# Antibody Fv design against a fascin domain-containing protein from *Adineta ricciae*

Target sequence: MRVLPIQICIGDLDKERLEKAKRLKDNYDNVGLKQVQYDLVKNAGHDSSSMRNIVSAFFRSVLSDVHQTANDRIASGPSETAYRVIALRSNANGKFVCAENAGRDSLIANRDSVAGWETFDMITLEGGNVALKSHANGRYVCAENGGNGTLIASRKKINTWETFRKVDRGNGKVAFIAVNGKYVCAGNFGNSELTADRDNAGNWETFDVVEK

Starting Fv, with heavy (HC) and light (LC) chains each numbered sequentially: VH: QVQLQQSDAELVKPGASVKISCKASGYTFTSYTIHWVKQKPEQGLEWIGYIATFNGNTKYNEKFKGKATLTADKSSSTAYMQLNSLTSEDSAVYFCKMTRYFYWGQGTTLTVSS VL: DIVMTQSQKFMSTSLGNRVSVTCKASQNIDDVLAWFQQKPGQSPKTLIYSADDRYSGVPDRFTGSGSGTDFTLTINNVQSEDLAEYFCQQEYTETPTFGGGTKLEIK

The two are predicted to dock like this:
Amino acid sequence: MRVLPIQICIGDLDKERLEKAKRLKDNYDNVGLKQVQYDLVKNAGHDSSSMRNIVSAFFRSVLSDVHQTANDRIASGPSETAYRVIALRSNANGKFVCAENAGRDSLIANRDSVAGWETFDMITLEGGNVALKSHANGRYVCAENGGNGTLIASRKKINTWETFRKVDRGNGKVAFIAVNGKYVCAGNFGNSELTADRDNAGNWETFDVVEK
Amino acid sequence: QVQLQQSDAELVKPGASVKISCKASGYTFTSYTIHWVKQKPEQGLEWIGYIATFNGNTKYNEKFKGKATLTADKSSSTAYMQLNSLTSEDSAVYFCKMTRYFYWGQGTTLTVSS
Amino acid sequence: DIVMTQSQKFMSTSLGNRVSVTCKASQNIDDVLAWFQQKPGQSPKTLIYSADDRYSGVPDRFTGSGSGTDFTLTINNVQSEDLAEYFCQQEYTETPTFGGGTKLEIK
């Protein structure tokens, strides 16, 4: 049984989707999917005839060959570098970040212990970036309204508002920079919902990554 | 319980200015961006702009730049929209709403009449 | 700006029927779409968010579907209280935009 090939096709002028495609490729490589075909189409956006032709040729080749279930290799689990199950403890108050109201409300560092609402998948993206998927609802943490809202586990897909630069603070500590270039902050000594509104990382912008 | 309570209906003359308020209660005011929306009869909903209540940043629909000014007062948990140089085209119902679709103010009817 | 188009401005139906209100985005908005119900003289009320998530307290006869550019609000077993105008809205960008609305009349 042959491994079923997977094609990721993106135009080099579609920078938004190009970053997503790079992240997806890294995740597949990390779980050992060897048949991922990554096609970068020069001088093309996400809806050009050049991309349609390449995708059509890929499907024709797949239908002419035997295939193997990719799920067997994904079921062996992601690598630590692509996918970590974690909790975040705010250095502002020593409490765990919670996706409140089963992820429907803003993130806030208000819990003394870790259960489903305090557990995230930290997914490694390209360029030192990460996404955070809440176990509360399976949604990605979003810096809402381009970073002018709070952080909420609200989105089903990773785009720029769900992409954070992880900044290593040493000793298992991190900070996160949102789409607006600001540090994620547990304001008012951690008593406020998480916002991306600080230019520098201090104690309120620093989190312990606690492995689960 | 979350509520956005808007100021009462206004009757004003052309050329005047008006300031519509939107008082938030039942949640932390700085947690959500406040958007403003215009509705004229038979014309649907039109986005005016937002104010990010935690830092005061604003963004406007180009159509309303110079017409609308958005502010917020954290101490009173109140957002404001000022409309300047009023004409009959500004007669409408104006709503405030919070980000994420969930809560709308009750609306403020503005009538500009000579 | 992303243009949201509701091609059906007016719909008429009978109690108990199924109706479908459509909304088309001028570009991909993933699933970042909400449906609102507005009754005469009232503010809009949220029915559906994230394309297919029903807001708390909304009857299960309201369902949302679609992704990308094509979205549908389906009302099953239409009730007399469903007489309203229905709007779609995207918040995929910082400049949210609304569909033109669809008025549902019940005979």

All structures and binding effects described here came from computational prediction, not measurement.

## 1. HC T28V and LC D52H

HC T28 in CDR-H1 only grazed target E193, while LC D52 in CDR-L2 formed a salt bridge with target K156. Replacing both was predicted to diminish binding, and the starting design remained the incumbent. The candidate could not be placed reliably on the target. Losing the charge pair may have contributed, but the two effects could not be separated.

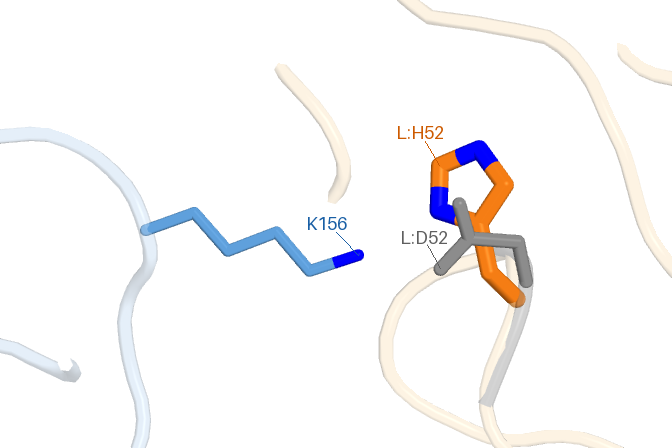
LC D52H beside target K156, overlaid on the earlier pose, with the old side chain gray, the new one orange and target residues blue. Throughout, dashed lines are the polar contacts of just the one model drawn; the text follows the consensus of the predictions, so the two can differ.

## 2. HC T33V

HC T33 in CDR-H1 made marginal contact with target N145, N148 and G149. Valine here was predicted to boost binding, so this candidate became the incumbent. HC V33 packed against N145, which HC Y50 stopped doing. Exchanging a hydroxyl for a methyl preserved the branched shape and probably suited a spot that rewarded close packing over polarity.

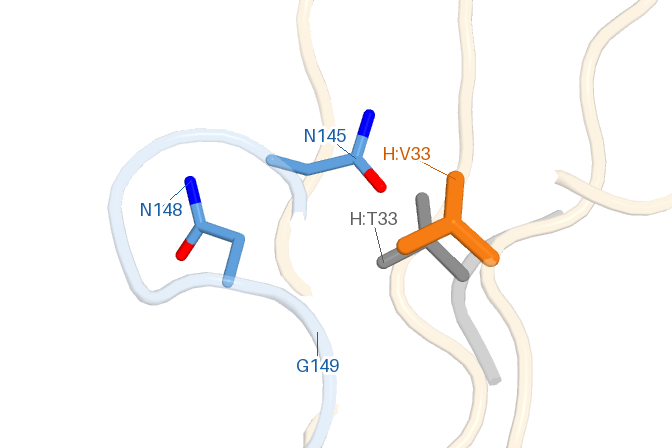
HC T33V with target N145, N148 and G149.

## 3. LC V32E

LC V32 in CDR-L1 rested against R155, on a target strand. The glutamate candidate was predicted to leave binding about the same and was not kept. LC E32 retained the packing and added a salt bridge to R155, and LC E91 gained a backbone hydrogen bond to the same arginine. The cost of stripping water from the charged groups may have offset these gains.

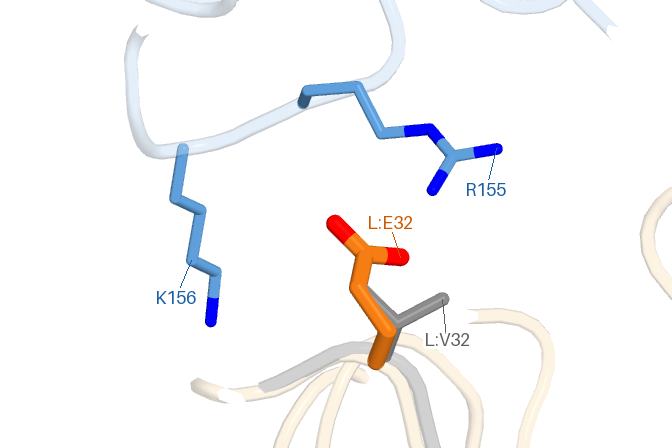
LC V32E with target R155 and K156, the old binder overlaid on the new pose.

## 4. HC T30S, LC D31Q and LC V32Y

HC T30 in CDR-H1 brushed target T150 and E193, while in CDR-L1, LC D31 lay against target K156 and LC V32 against R155. Together, the replacements were predicted to diminish binding sharply, and the incumbent stayed. No dependable pose emerged. Removing an acid beside a lysine or crowding R155 with a bulky ring could each have hurt, but neither was tested alone.

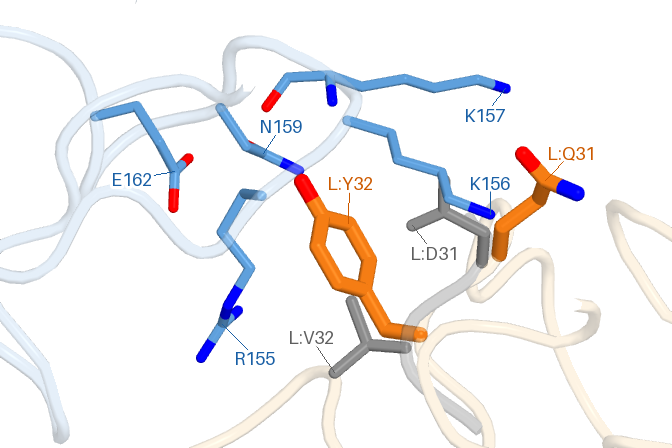
LC V32Y and D31Q, overlaid on the earlier pose, with target R155, K156, K157, N159 and E162.

## 5. HC T30A

This candidate replaced only HC T30, with its faint contacts to target T150 and E193. Predicted binding was essentially unchanged, and alanine was not carried forward. HC A30 still skimmed T150, and neighboring HC S31 gained packing against E193. The threonine apparently contributed little in this pose.

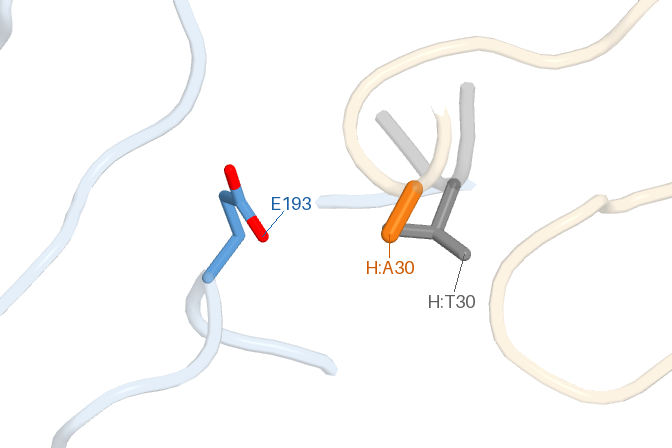
HC T30A near target E193.

## 6. LC D53L

LC D53 in CDR-L2 formed salt bridges with both R139 and K156 of the target. Leucine was predicted to diminish binding and was dropped. The complex no longer had a well-defined predicted arrangement. A hydrocarbon side chain cannot compensate two positive charges, so the aspartate's charge was probably important here.

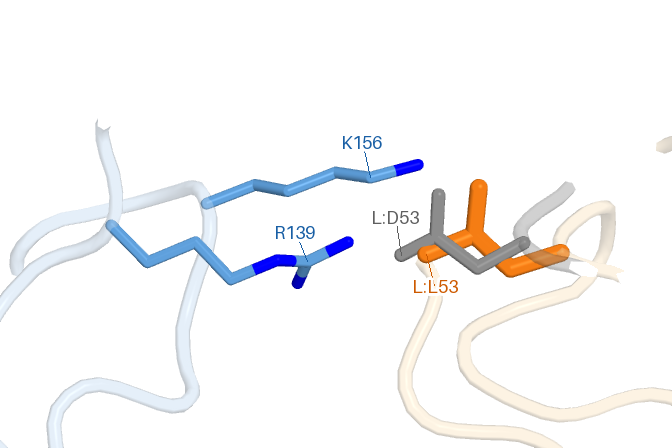
LC D53L with target R139 and K156.

## 7. HC S31T

HC S31 in CDR-H1 made a backbone hydrogen bond with target T150 and another hydrogen bond with E193. With threonine, predicted binding held steady, and the incumbent was retained. Both bonds survived. Threonine kept the hydroxyl, and its extra methyl seemingly neither clashed nor found anything useful to touch.

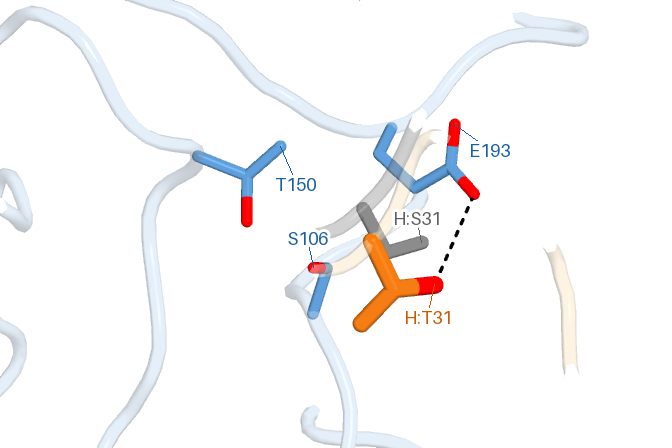
HC S31T with target S106, T150 and E193.

## 8. HC F54M

The ring of HC F54 in CDR-H2 lay across target N148, G149, T195 and D197. Methionine made no appreciable difference to predicted binding and was not adopted. HC M54 packed only against T195. The shrunken footprint did not account for the even result, which suggested that an aromatic ring was not essential here.

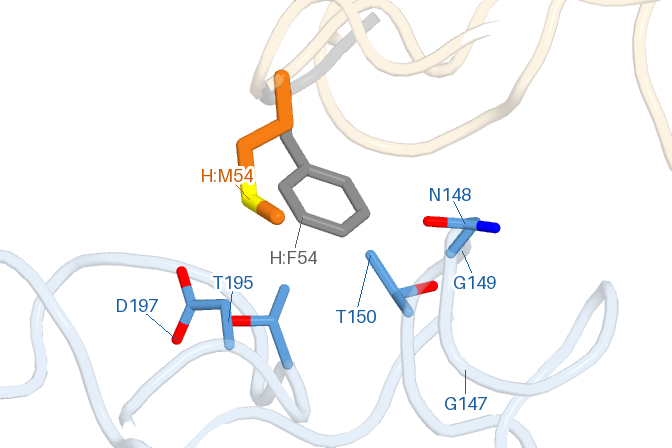
HC F54M with target G147, N148, G149, T150, T195 and D197.

## 9. HC F29L, LC V32E and LC Y92M

HC F29 in CDR-H1 had no consistent target contact, LC V32 packed against target R155, and LC Y92 in CDR-L3 hydrogen-bonded to target N159. The combination was predicted to boost binding, and all three replacements entered the incumbent.

The Fv shifted on the target. LC E32 formed its salt bridge with R155, while HC L29 only grazed E193 and LC M92 only grazed N159 and W161. HC T30 gained hydrogen bonds to target S192 and E193, HC S31 moved its backbone bond from T150 to E193, and HC Y50 and A52 stopped packing against N148. Since LC V32E alone had been neutral, the benefit likely involved the other replacements and the new seating.

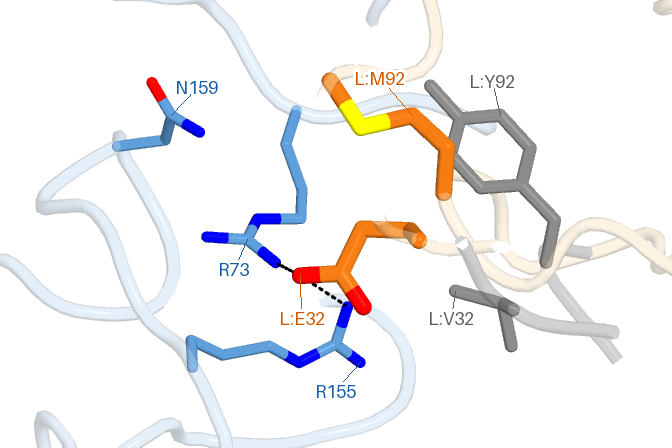
LC Y92M and V32E with target R73, R155 and N159.

## 10. LC E91D, LC T93D and LC E94T

In CDR-L3, LC E91 made a backbone hydrogen bond with target R155 and sat near the like-charged target E144. LC T93 brushed target W161, and LC E94 packed against N145 and W161. This set was predicted to diminish binding, leaving the incumbent in place.

The local contacts persisted, and LC D91 even added a salt bridge to R155. Elsewhere, despite new contacts with target N148, hydrogen bonds were lost from HC T30 to S192, HC S31 to E193 and HC T99 to N145. The loop changes may have disturbed how the heavy chain sat.

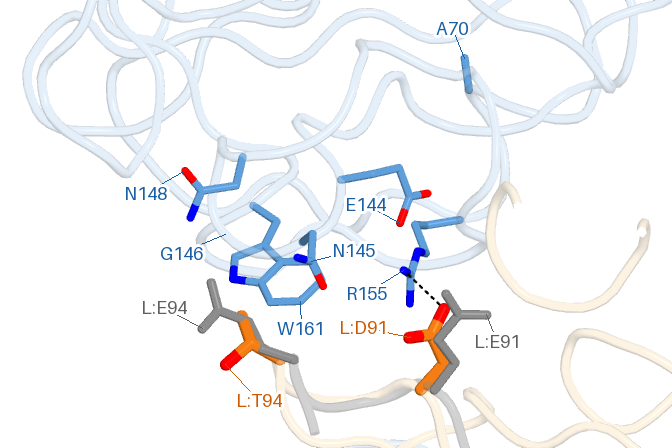
LC E94T and E91D with target A70, E144, N145, G146, N148, R155 and W161.

## 11. HC Y27K and LC Y55D

Neither HC Y27 in CDR-H1 nor LC Y55 in CDR-L2 touched the target consistently. Replacing the two tyrosines was predicted to boost binding, giving a new incumbent. LC D55 formed a salt bridge with R104 in a target loop, and HC F102 gained packing against that arginine. HC K27 came into light contact with target E100 and D105. Each new charge complemented its surroundings, a plausible explanation, although their shares of the gain were unknown.

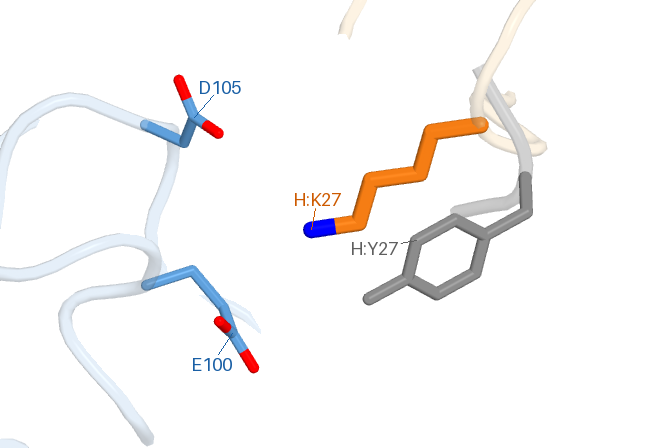
HC Y27K with target E100 and D105.

## 12. HC F54I, HC R100P and LC D53Y

HC F54 covered target G149, T195 and D197, and LC D53 bridged target R139 and K156. HC R100 in CDR-H3 packed against target E144 and S154 and hydrogen-bonded to the S154 backbone, though it lay near the positive R139 and R155. A large drop in binding was predicted, and the candidate was discarded.

HC I54 kept T195 and D197, HC P100 packed only against target I152, and LC Y53 touched R139 and K156 without pairing their charges. The lost salt bridges echoed LC D53L, but proline also removed a hydrogen bond and may have distorted CDR-H3, so no single cause could be assigned.

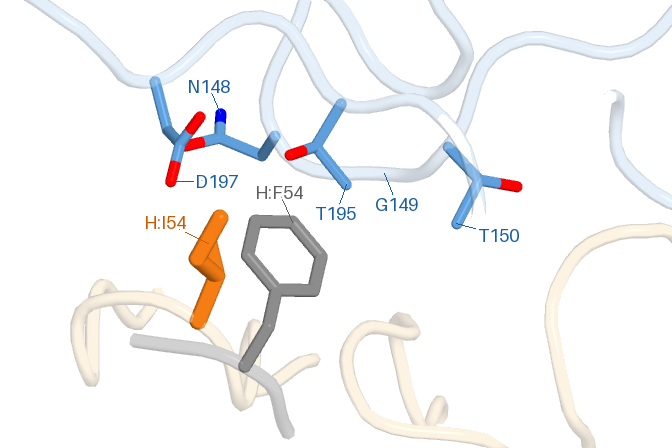
HC F54I with target N148, G149, T150, T195 and D197.

## 13. LC E32L

LC E32 both packed against target R155 and paired with its charge. Leucine was predicted to diminish binding greatly, so glutamate stayed. LC L32 preserved only the packing, while HC V33 lost its packing on target N145 and HC Y50 lost its contacts with N148. Valine had matched glutamate earlier, so the shifted pose may have come to depend on the salt bridge, or the larger leucine may have fitted poorly.

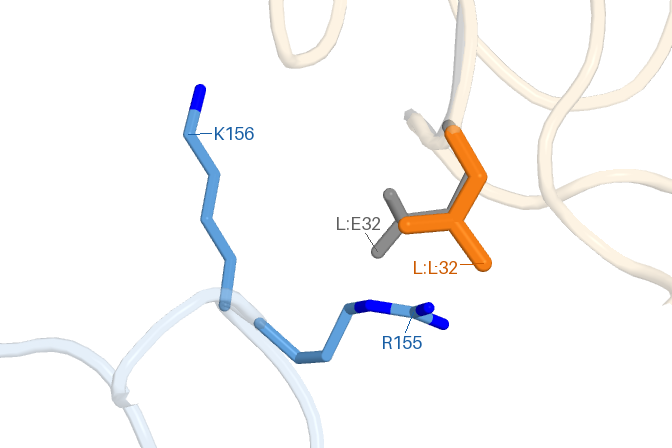
LC E32L with target R155 and K156.

## 14. HC F102L

HC F102 in CDR-H3 packed against target R104. The prediction for leucine was diminished binding, and phenylalanine was retained. HC L102 scarcely reached R104, and hydrogen bonds from HC Y103 to target D105 and from LC S50 to target R139 disappeared. A flat aromatic face probably suited the arginine better than a branched aliphatic group did.

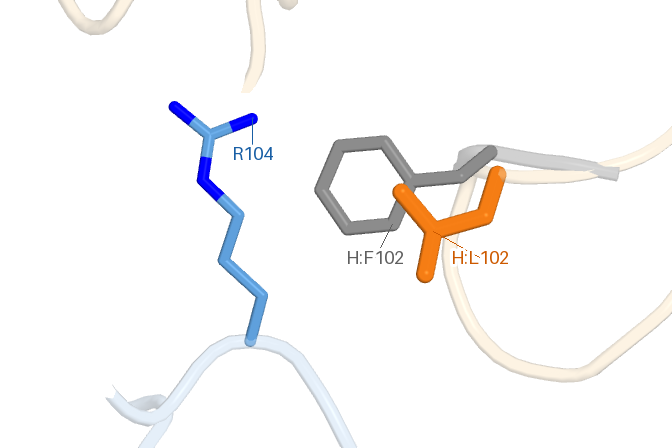
HC F102L beside target R104, the old binder overlaid on the new pose.

## 15. LC D52Q and LC D55E

These CDR-L2 aspartates each formed a salt bridge, LC D52 with target K156 and LC D55 with target R104. Binding was predicted to change little, and neither replacement was kept. LC E55 maintained the bridge to R104, whereas LC Q52 made no lasting contact. The LC D52 bridge thus appeared dispensable here, perhaps because LC D53 also paired with K156. That cautioned against blaming charge loss alone for the first candidate's result.

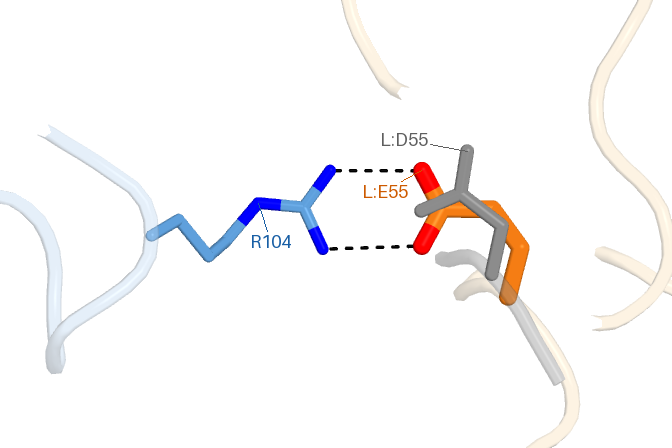
LC D55E with target R104.

## The best design and what the target wants

The best design came from candidate 11 and carried HC Y27K, F29L and T33V with LC V32E, Y55D and Y92M. Together these were predicted to boost binding greatly over the start, with a confidently modelled interface.

Final sequence: VH: QVQLQQSDAELVKPGASVKISCKASGKTLTSYVIHWVKQKPEQGLEWIGYIATFNGNTKYNEKFKGKATLTADKSSSTAYMQLNSLTSEDSAVYFCKMTRYFYWGQGTTLTVSS VL: DIVMTQSQKFMSTSLGNRVSVTCKASQNIDDELAWFQQKPGQSPKTLIYSADDRDSGVPDRFTGSGSGTDFTLTINNVQSEDLAEYFCQQEMTETPTFGGGTKLEIK

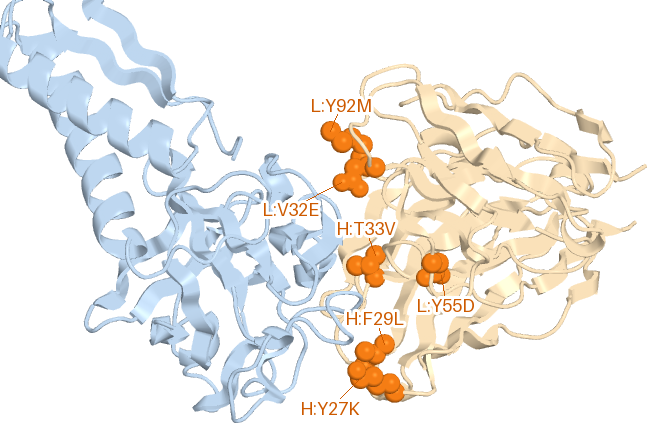
The final complex, with the target pale blue, the binder pale orange and side chains that differ from the start as orange spheres.

The predictions favored acidic light-chain residues facing the target's basic ones: LC D53 for R139 and K156, LC E32 for R155 in the final pose, and aspartate or glutamate at LC 55 for R104. On the heavy chain, they favored aromatic HC F102 against R104 and compact, nonpolar HC V33 against N145. HC T30 and S31 supplied hydrogen bonds to the target's S192–E193 loop. HC 31 and HC 54 had accepted threonine and methionine, respectively, before the pose shifted.

The predictions argued against leucine at LC 32, LC 53 or HC 102. They also discouraged the tested combinations that put proline at HC 100 or remodelled LC 91, 93 and 94 together. An added salt bridge did not guarantee a predicted gain, and several setbacks came with lost contacts far from the replacement, so each change needed judging across both chains.